Client: My target is a YbgC/FadM family acyl-CoA thioesterase from Polyangiaceae: MAAPDQKQPPPAHLTSRMTLSVRFCETDLMGIVHHANYLTYFEAGRVDWLHRRGISYEKWVEMGIHLPVVEAKLRYRKAARFDETLVVETTCAEVSRVTVRFSYRIVRGADVICEGETLLACVGNELAPKRLPPEIAAVFRSPETV

The starting antibody Fv, numbered sequentially along each chain, is: VH: QVQLQESGPGLVKPSETLSLTCTVSGFSIRDYLLHWVRQAPGKGLEWLGVINYKGETFYNTPFTSRLTISVDTSKNQFSLKLSSVTAADTAVYYCARSWLVAFDHWGQGTLVTVSS VL: EIVLTQSPDFQSVTPKEKVTITCRASQSVDVFLHWYQQKPDQSPKLLIKHASILQSGIPSRFSGSGSGTDFTLTINSLEAEDAATYYCQQSYSRLLTFGQGTKLEIK

The predicted pose of the binder on its target:
Amino acid sequence: MAAPDQKQPPPAHLTSRMTLSVRFCETDLMGIVHHANYLTYFEAGRVDWLHRRGISYEKWVEMGIHLPVVEAKLRYRKAARFDETLVVETTCAEVSRVTVRFSYRIVRGADVICEGETLLACVGNELAPKRLPPEIAAVFRSPETV
Amino acid sequence: QVQLQESGPGLVKPSETLSLTCTVSGFSIRDYLLHWVRQAPGKGLEWLGVINYKGETFYNTPFTSRLTISVDTSKNQFSLKLSSVTAADTAVYYCARSWLVAFDHWGQGTLVTVSS
Amino acid sequence: EIVLTQSPDFQSVTPKEKVTITCRASQSVDVFLHWYQQKPDQSPKLLIKHASILQSGIPSRFSGSGSGTDFTLTINSLEAEDAATYYCQQSYSRLLTFGQGTKLEIK
Repeated sequence: MAAPDQKQPPPAHLTSRMTLSVRFCETDLMGIVHHANYLTYFEAGRVDWLHRRGISYEKWVEMGIHLPVVEAKLRYRKAARFDETLVVETTCAEVSRVTVRFSYRIVRGADVICEGETLLACVGNELAPKRLPPEIAAVFRSPETV
Repeated sequence: QVQLQESGPGLVKPSETLSLTCTVSGFSIRDYLLHWVRQAPGKGLEWLGVINYKGETFYNTPFTSRLTISVDTSKNQFSLKLSSVTAADTAVYYCARSWLVAFDHWGQGTLVTVSS
Repeated sequence: EIVLTQSPDFQSVTPKEKVTITCRASQSVDVFLHWYQQKPDQSPKLLIKHASILQSGIPSRFSGSGSGTDFTLTINSLEAEDAATYYCQQSYSRLLTFGQGTKLEIK
């Protein structure tokens, strides 16, 4: 059992929002989104967060920069069902020389459905630790452009 | 080799629509933001707006009612339309890409004159 | 809107001198401040990105510093080819803005 996360509102300029609709294949026999599928919603939000800042993950891979998820935490608040519209609020919560932490809130209207975070580590092509180049690290502090 | 090149009419009559195309090569449109910037003769740089490969845009405030930026990924092109032009719209128009929101490559620029 | 004010507007300089150009933002832009060089009848050219990172292919005599509201572009030993107009640009706000420009001429 865990207490609700009590933290400061994230800076608006570090948060991006993406809308999705729950697909039938994402639900389980109970008719609700399978708990593992929320990780794919987090990923979609993270990719959207980067795209709104003009970042292609494929381009970083070409530069020899990889950001695998190494830790994930989720807290499920309410169920979501097929064909519901969800908003994934993605925030870059922390950046270091070698890691990036994203936090997520998934909402349906006023209802918080799921909260969580992912920790990503910067590694090179052979999965060895690598420092984020300074200009890339700066991206994680920038606002969306679109 | 990264290249951006503006094309379009160099003369536009007042009240008409200025229309330009930027053709890009040497990079994937999916990886960068694409911008239009202009410079009136003897004046500074003025950012007009931005588009991504999905067609999502954001425009500088004075232009929100007159400016349309669009992208055609199959042709490696993006375009600008500025309606209801006046002499104040006479400028060199540049297309540019941004990497991490710094403009690292620019087209050569094309002068568009608004005159009767 | 974030206004960028450059100083000076114009400077006549002698080769081999150290030249400093400043850019002041009306509010903090963190490190999201970039510098461009524009020679007559040419496109702008990126010199410095994110306040202090030298763009590939730019001579090391160019450097940038600052964060927040106060930024400096430095040319440590001016060469004749550096005669140009210099602009700062911020990307902290999605409403991107440029400074008014600083023109450098050779004496």

Where does it sit?

Consultant: On helices and loops spanning roughly target D48 to M63 and E135 to V146, where hydrophobic residues lie among charged ones. All structures and binding outcomes here are computed predictions, not measurements. Each variant is made from, and compared with, the incumbent, the best design so far.

Client: What happens with heavy-chain D31N and W99Q?

Consultant: Predicted affinity decreases sharply. In the incumbent, D31 hydrogen-bonds to target S56, and W99 lies against target K59 and M63. Losing the large ring may matter, but the variant has no reliable placement, and the edits cannot be separated.

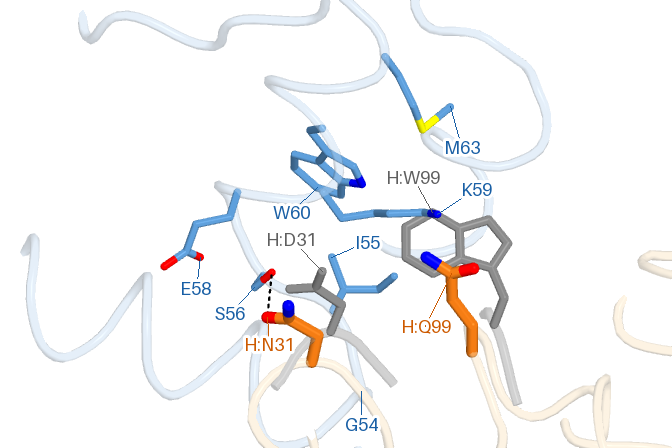
Heavy-chain D31N and W99Q near target S56, K59 and M63, with old side chains gray, new ones orange and target residues blue. The close-ups each come from a single predicted structure, whose polar contacts are dashed; the discussion ignores those that don't recur across predictions.

Client: And heavy-chain N52M?

Consultant: Predicted affinity is essentially unchanged. Asparagine grazes target V146, while methionine rests against it, as heavy-chain L33 now does. The added contact brings no evident benefit, so the incumbent stays.

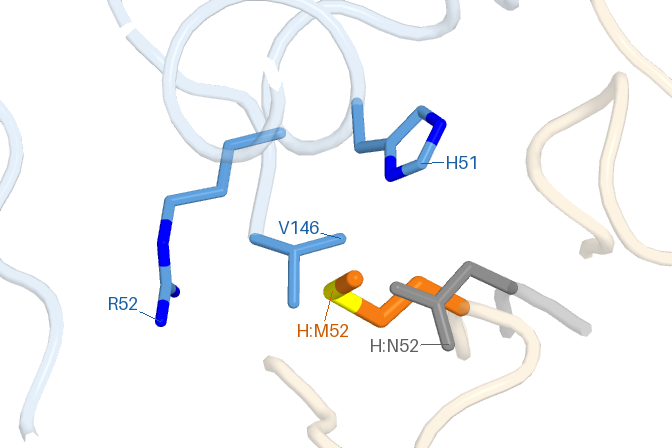
Heavy-chain N52M beside target V146.

Client: What about heavy-chain L100Q with light-chain F32N and S91D?

Consultant: That underperforms badly in silico. L100 normally nestles among target I55, I136 and V139, F32 covers target A138, R141 and S142, and S91 skims target P143. Polar replacements plausibly suit this partly hydrophobic surface poorly, though no dependable complex emerges.

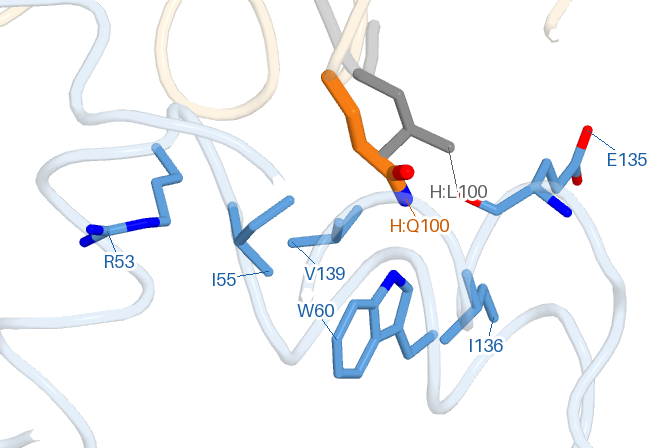
Heavy-chain L100Q among target I55, I136 and V139.

Client: Heavy-chain W99V with light-chain H50W?

Consultant: Predicted affinity decreases greatly, and the docking becomes uncertain. Valine may be too short to reach target K59 and M63, while tryptophan may crowd target A138, where the histidine sits. Either could be responsible.

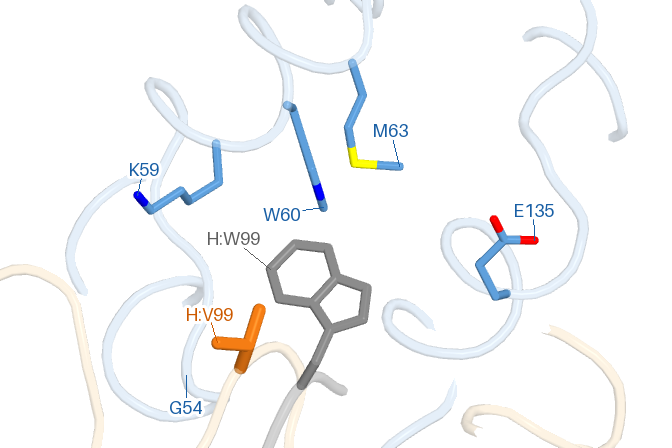
Heavy-chain W99V near target K59 and M63.

Client: How does heavy-chain S98Q fare?

Consultant: It outperforms the incumbent in silico and is carried forward. Serine makes no consistent target contact, whereas the longer glutamine just reaches target T145. So faint a contact does not fully explain the gain.

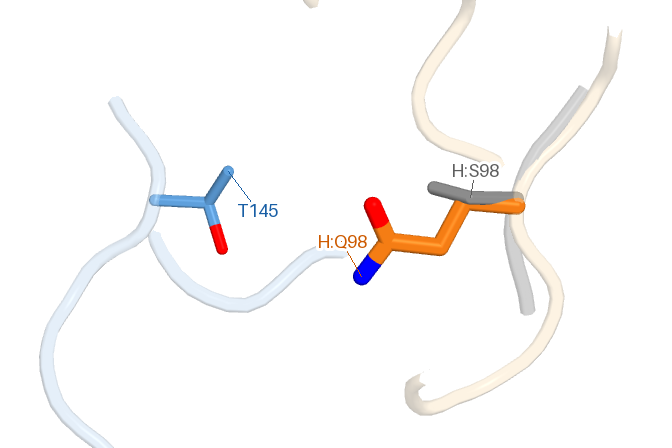
Heavy-chain S98Q beside target T145.

Client: Heavy-chain L33T with light-chain R94I?

Consultant: A large decrease in predicted affinity follows. L33 sits against target R53, G54 and T145, and R94 forms a salt bridge with target E144. Threonine offers less hydrophobic surface and isoleucine has no charge, so both are suspects, but their new contacts are unresolved.

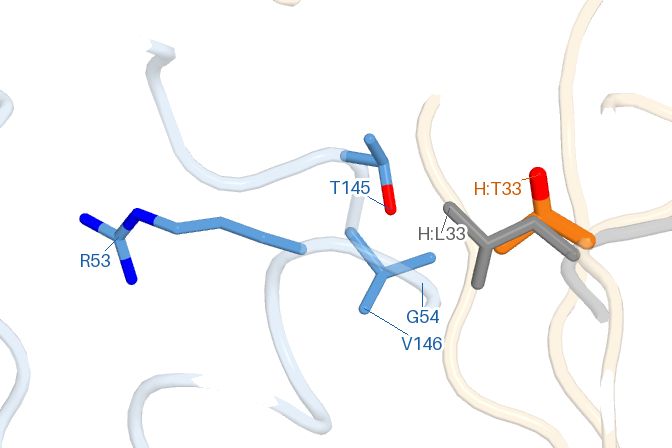
Heavy-chain L33T near target R53, G54 and T145.

Client: What does heavy-chain F58L do?

Consultant: It underperforms by a wide margin in silico, with no trustworthy binding position. The phenylalanine only brushes target T145, so its contacts do not explain the loss.

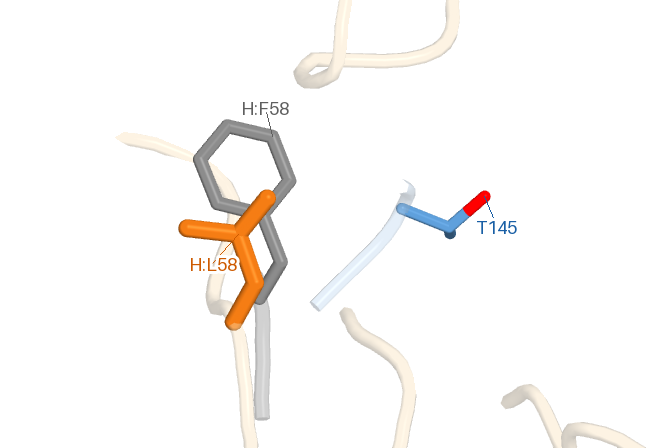
Heavy-chain F58L beside target T145.

Client: And heavy-chain D31S and E56W with light-chain F32I?

Consultant: Predicted affinity increases, and all three edits enter the incumbent. W56 trades a salt bridge with target R52 for broad contact with target H51, R52 and V146. S31 keeps target K59 but loses the hydrogen bond to target S56. I32 retains only target S142, and light-chain D30 loses its salt bridge to target R141. The tryptophan's flat face may outweigh these losses, though it is not tested alone.

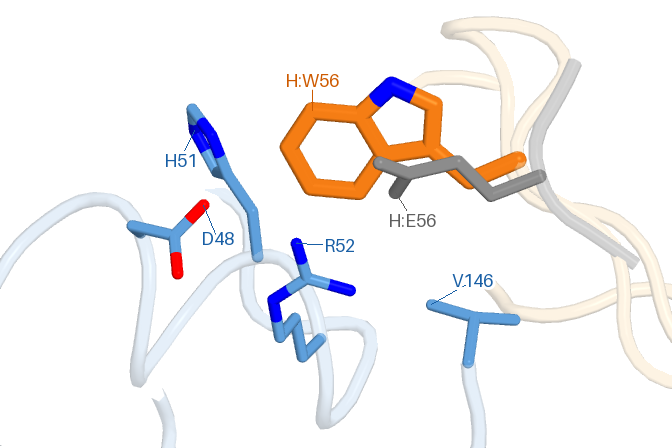
Heavy-chain E56W near target H51, R52 and V146.

Client: Heavy-chain L33Y, N52R and T57P?

Consultant: Predicted affinity decreases steeply, leaving no credible pose. L33 contacts target R53, G54 and T145, while N52 and, faintly, T57 meet target V146. Bulkier side chains might not fit, and proline might distort the loop.

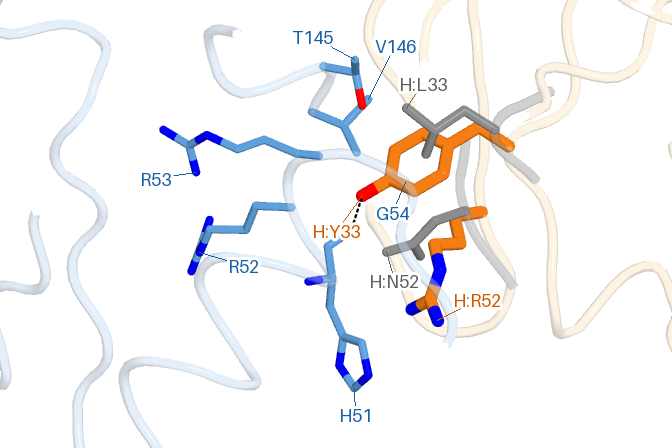
Heavy-chain L33Y and N52R near target G54, T145 and V146.

Client: What about heavy-chain V101M with light-chain I32F?

Consultant: This pair outperforms in silico and becomes the incumbent. The restored phenylalanine lies on target A138 and R141, and light-chain D30 regains its salt bridge. M101 meets target S142, where valine met target A138 and V139. A few contacts elsewhere disappear. The ring may help position the target arginine, but the credit cannot be divided.

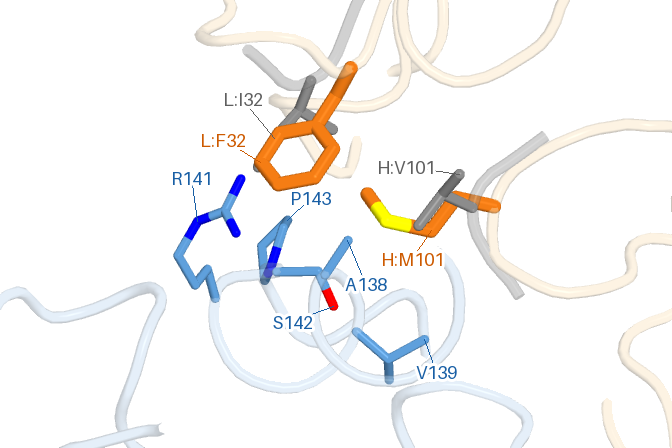
Light-chain I32F and heavy-chain V101M near target A138, R141 and S142.

Client: Heavy-chain W56E, F58L and M101N?

Consultant: Predicted affinity holds about level, so the incumbent remains. E56 exchanges packing for the salt bridge to target R52, N101 hydrogen-bonds to target S142, and heavy-chain Q98 to target T145. These polar contacts may compensate. L58 grazes target T145 as phenylalanine does, and its tolerance here suggests that the earlier penalty depends on context.

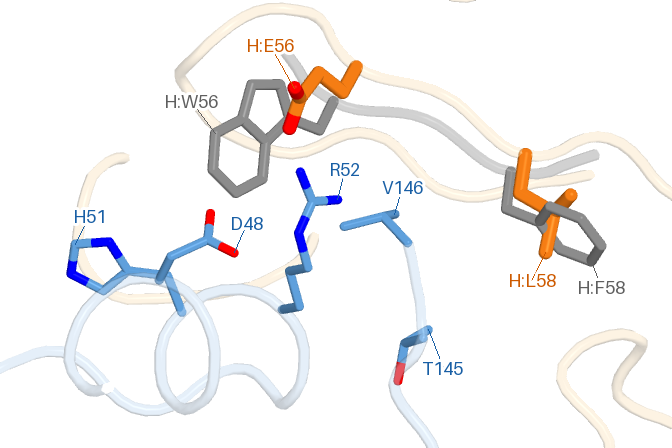
Heavy-chain W56E and F58L near target R52 and T145.

Client: Heavy-chain S31L and Y53T with light-chain R94H?

Consultant: In silico, it underperforms severely. H94 touches target T145 but lacks arginine's salt bridge to target E144 and hydrogen bond to the target V146 backbone. T53 loses a light contact with target H51, while L31 and heavy-chain R30 pick up target E58. Losing arginine is a plausible cause, though not isolated.

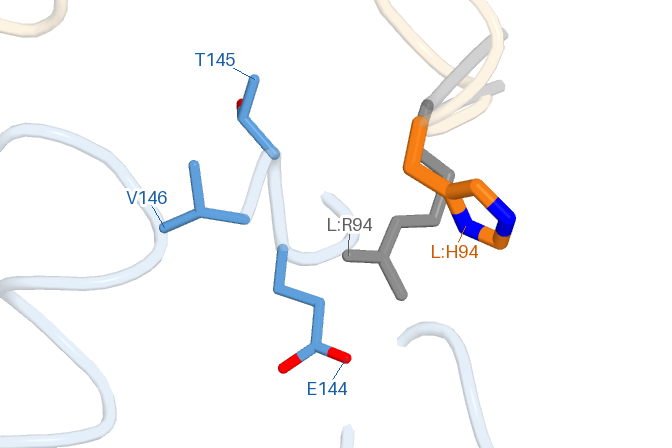
Light-chain R94H near target E144, T145 and V146.

Client: Heavy-chain L33I and Y53F with light-chain D30E?

Consultant: It roughly ties in silico and is not kept. I33 preserves contact with target G54 and T145, and F53 sits more fully against target H51, but E30 loses the salt bridge to target R141. These conservative edits may be individually mild or may offset one another.

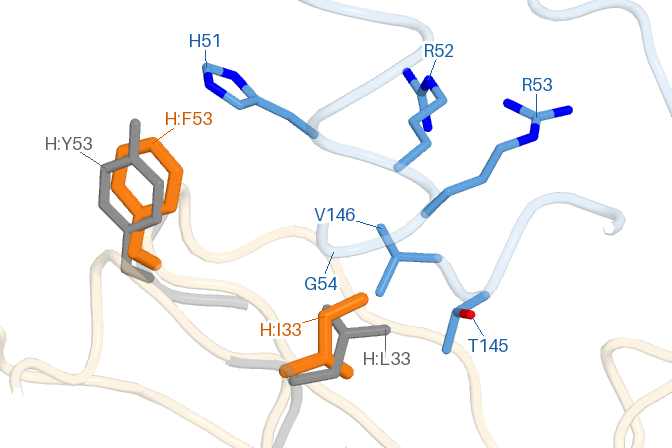
Heavy-chain L33I and Y53F near target H51, G54 and T145.

Client: Heavy-chain M101S with light-chain F32D?

Consultant: Predicted affinity decreases, and the incumbent stands. S101 only skims target V139 and S142. D32 hydrogen-bonds to target S142 but gives up the ring's contacts with target A138 and R141, and light-chain D30 loses its salt bridge. The new bond apparently cannot repay those losses.

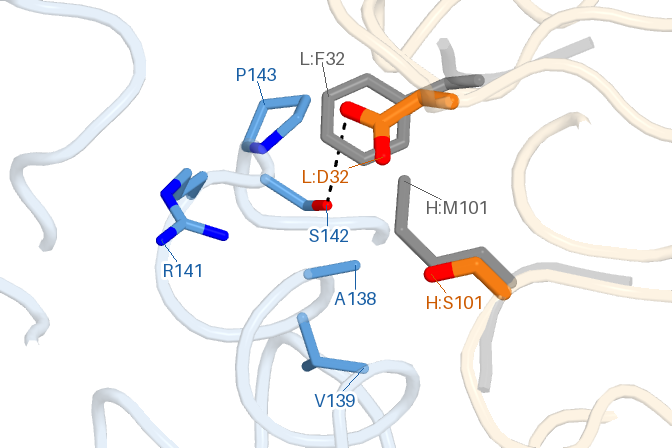
Light-chain F32D and heavy-chain M101S near target A138, R141 and S142.

Client: Which design is best overall?

Consultant: The one carrying heavy-chain D31S, E56W, S98Q and V101M, with the starting light chain. It far outperforms the start in silico, with moderate confidence in its modelled interface: VH: QVQLQESGPGLVKPSETLSLTCTVSGFSIRSYLLHWVRQAPGKGLEWLGVINYKGWTFYNTPFTSRLTISVDTSKNQFSLKLSSVTAADTAVYYCARQWLMAFDHWGQGTLVTVSS VL: EIVLTQSPDFQSVTPKEKVTITCRASQSVDVFLHWYQQKPDQSPKLLIKHASILQSGIPSRFSGSGSGTDFTLTINSLEAEDAATYYCQQSYSRLLTFGQGTKLEIK

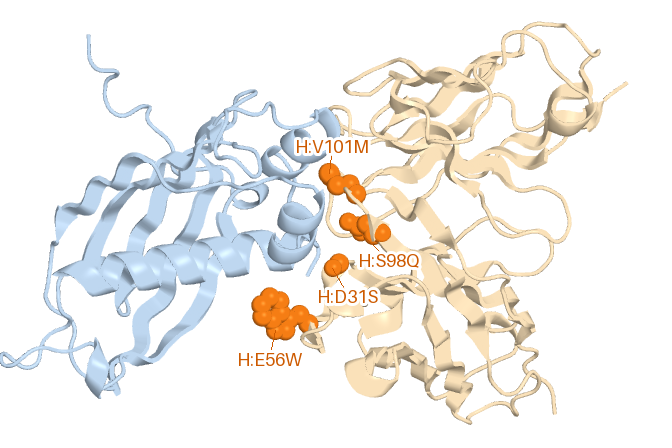
The final complex, with the target pale blue, the binder pale orange and side chains differing from the start as orange spheres.

Client: So what does this target want from a binder?

Consultant: The predictions favor hydrophobic packing bordered by charge pairs. On the heavy chain, that means W99 against target K59 and M63, L100 against target I136 and V139, and leucine or isoleucine at 33 against target G54 and T145. Heavy-chain Q98 is the only gain shown in isolation. Heavy-chain W56 and M101 fit well, although polar partners for target R52 and S142 do comparably in one combination.

On the light chain, they favor aromatic F32 over target A138 and R141, and positively charged R94 facing target E144. Light-chain D30 and K49 add salt bridges to target R141 and E135, though the former can be lost and the latter is untested.

They disfavor combinations that shrink heavy-chain W99, make heavy-chain L100 or light-chain F32 polar, put tyrosine or threonine at heavy-chain 33, or remove light-chain R94. Those warnings come from grouped edits. Heavy-chain F58L is costly alone in one background, so keeping that ring is the safer predicted choice.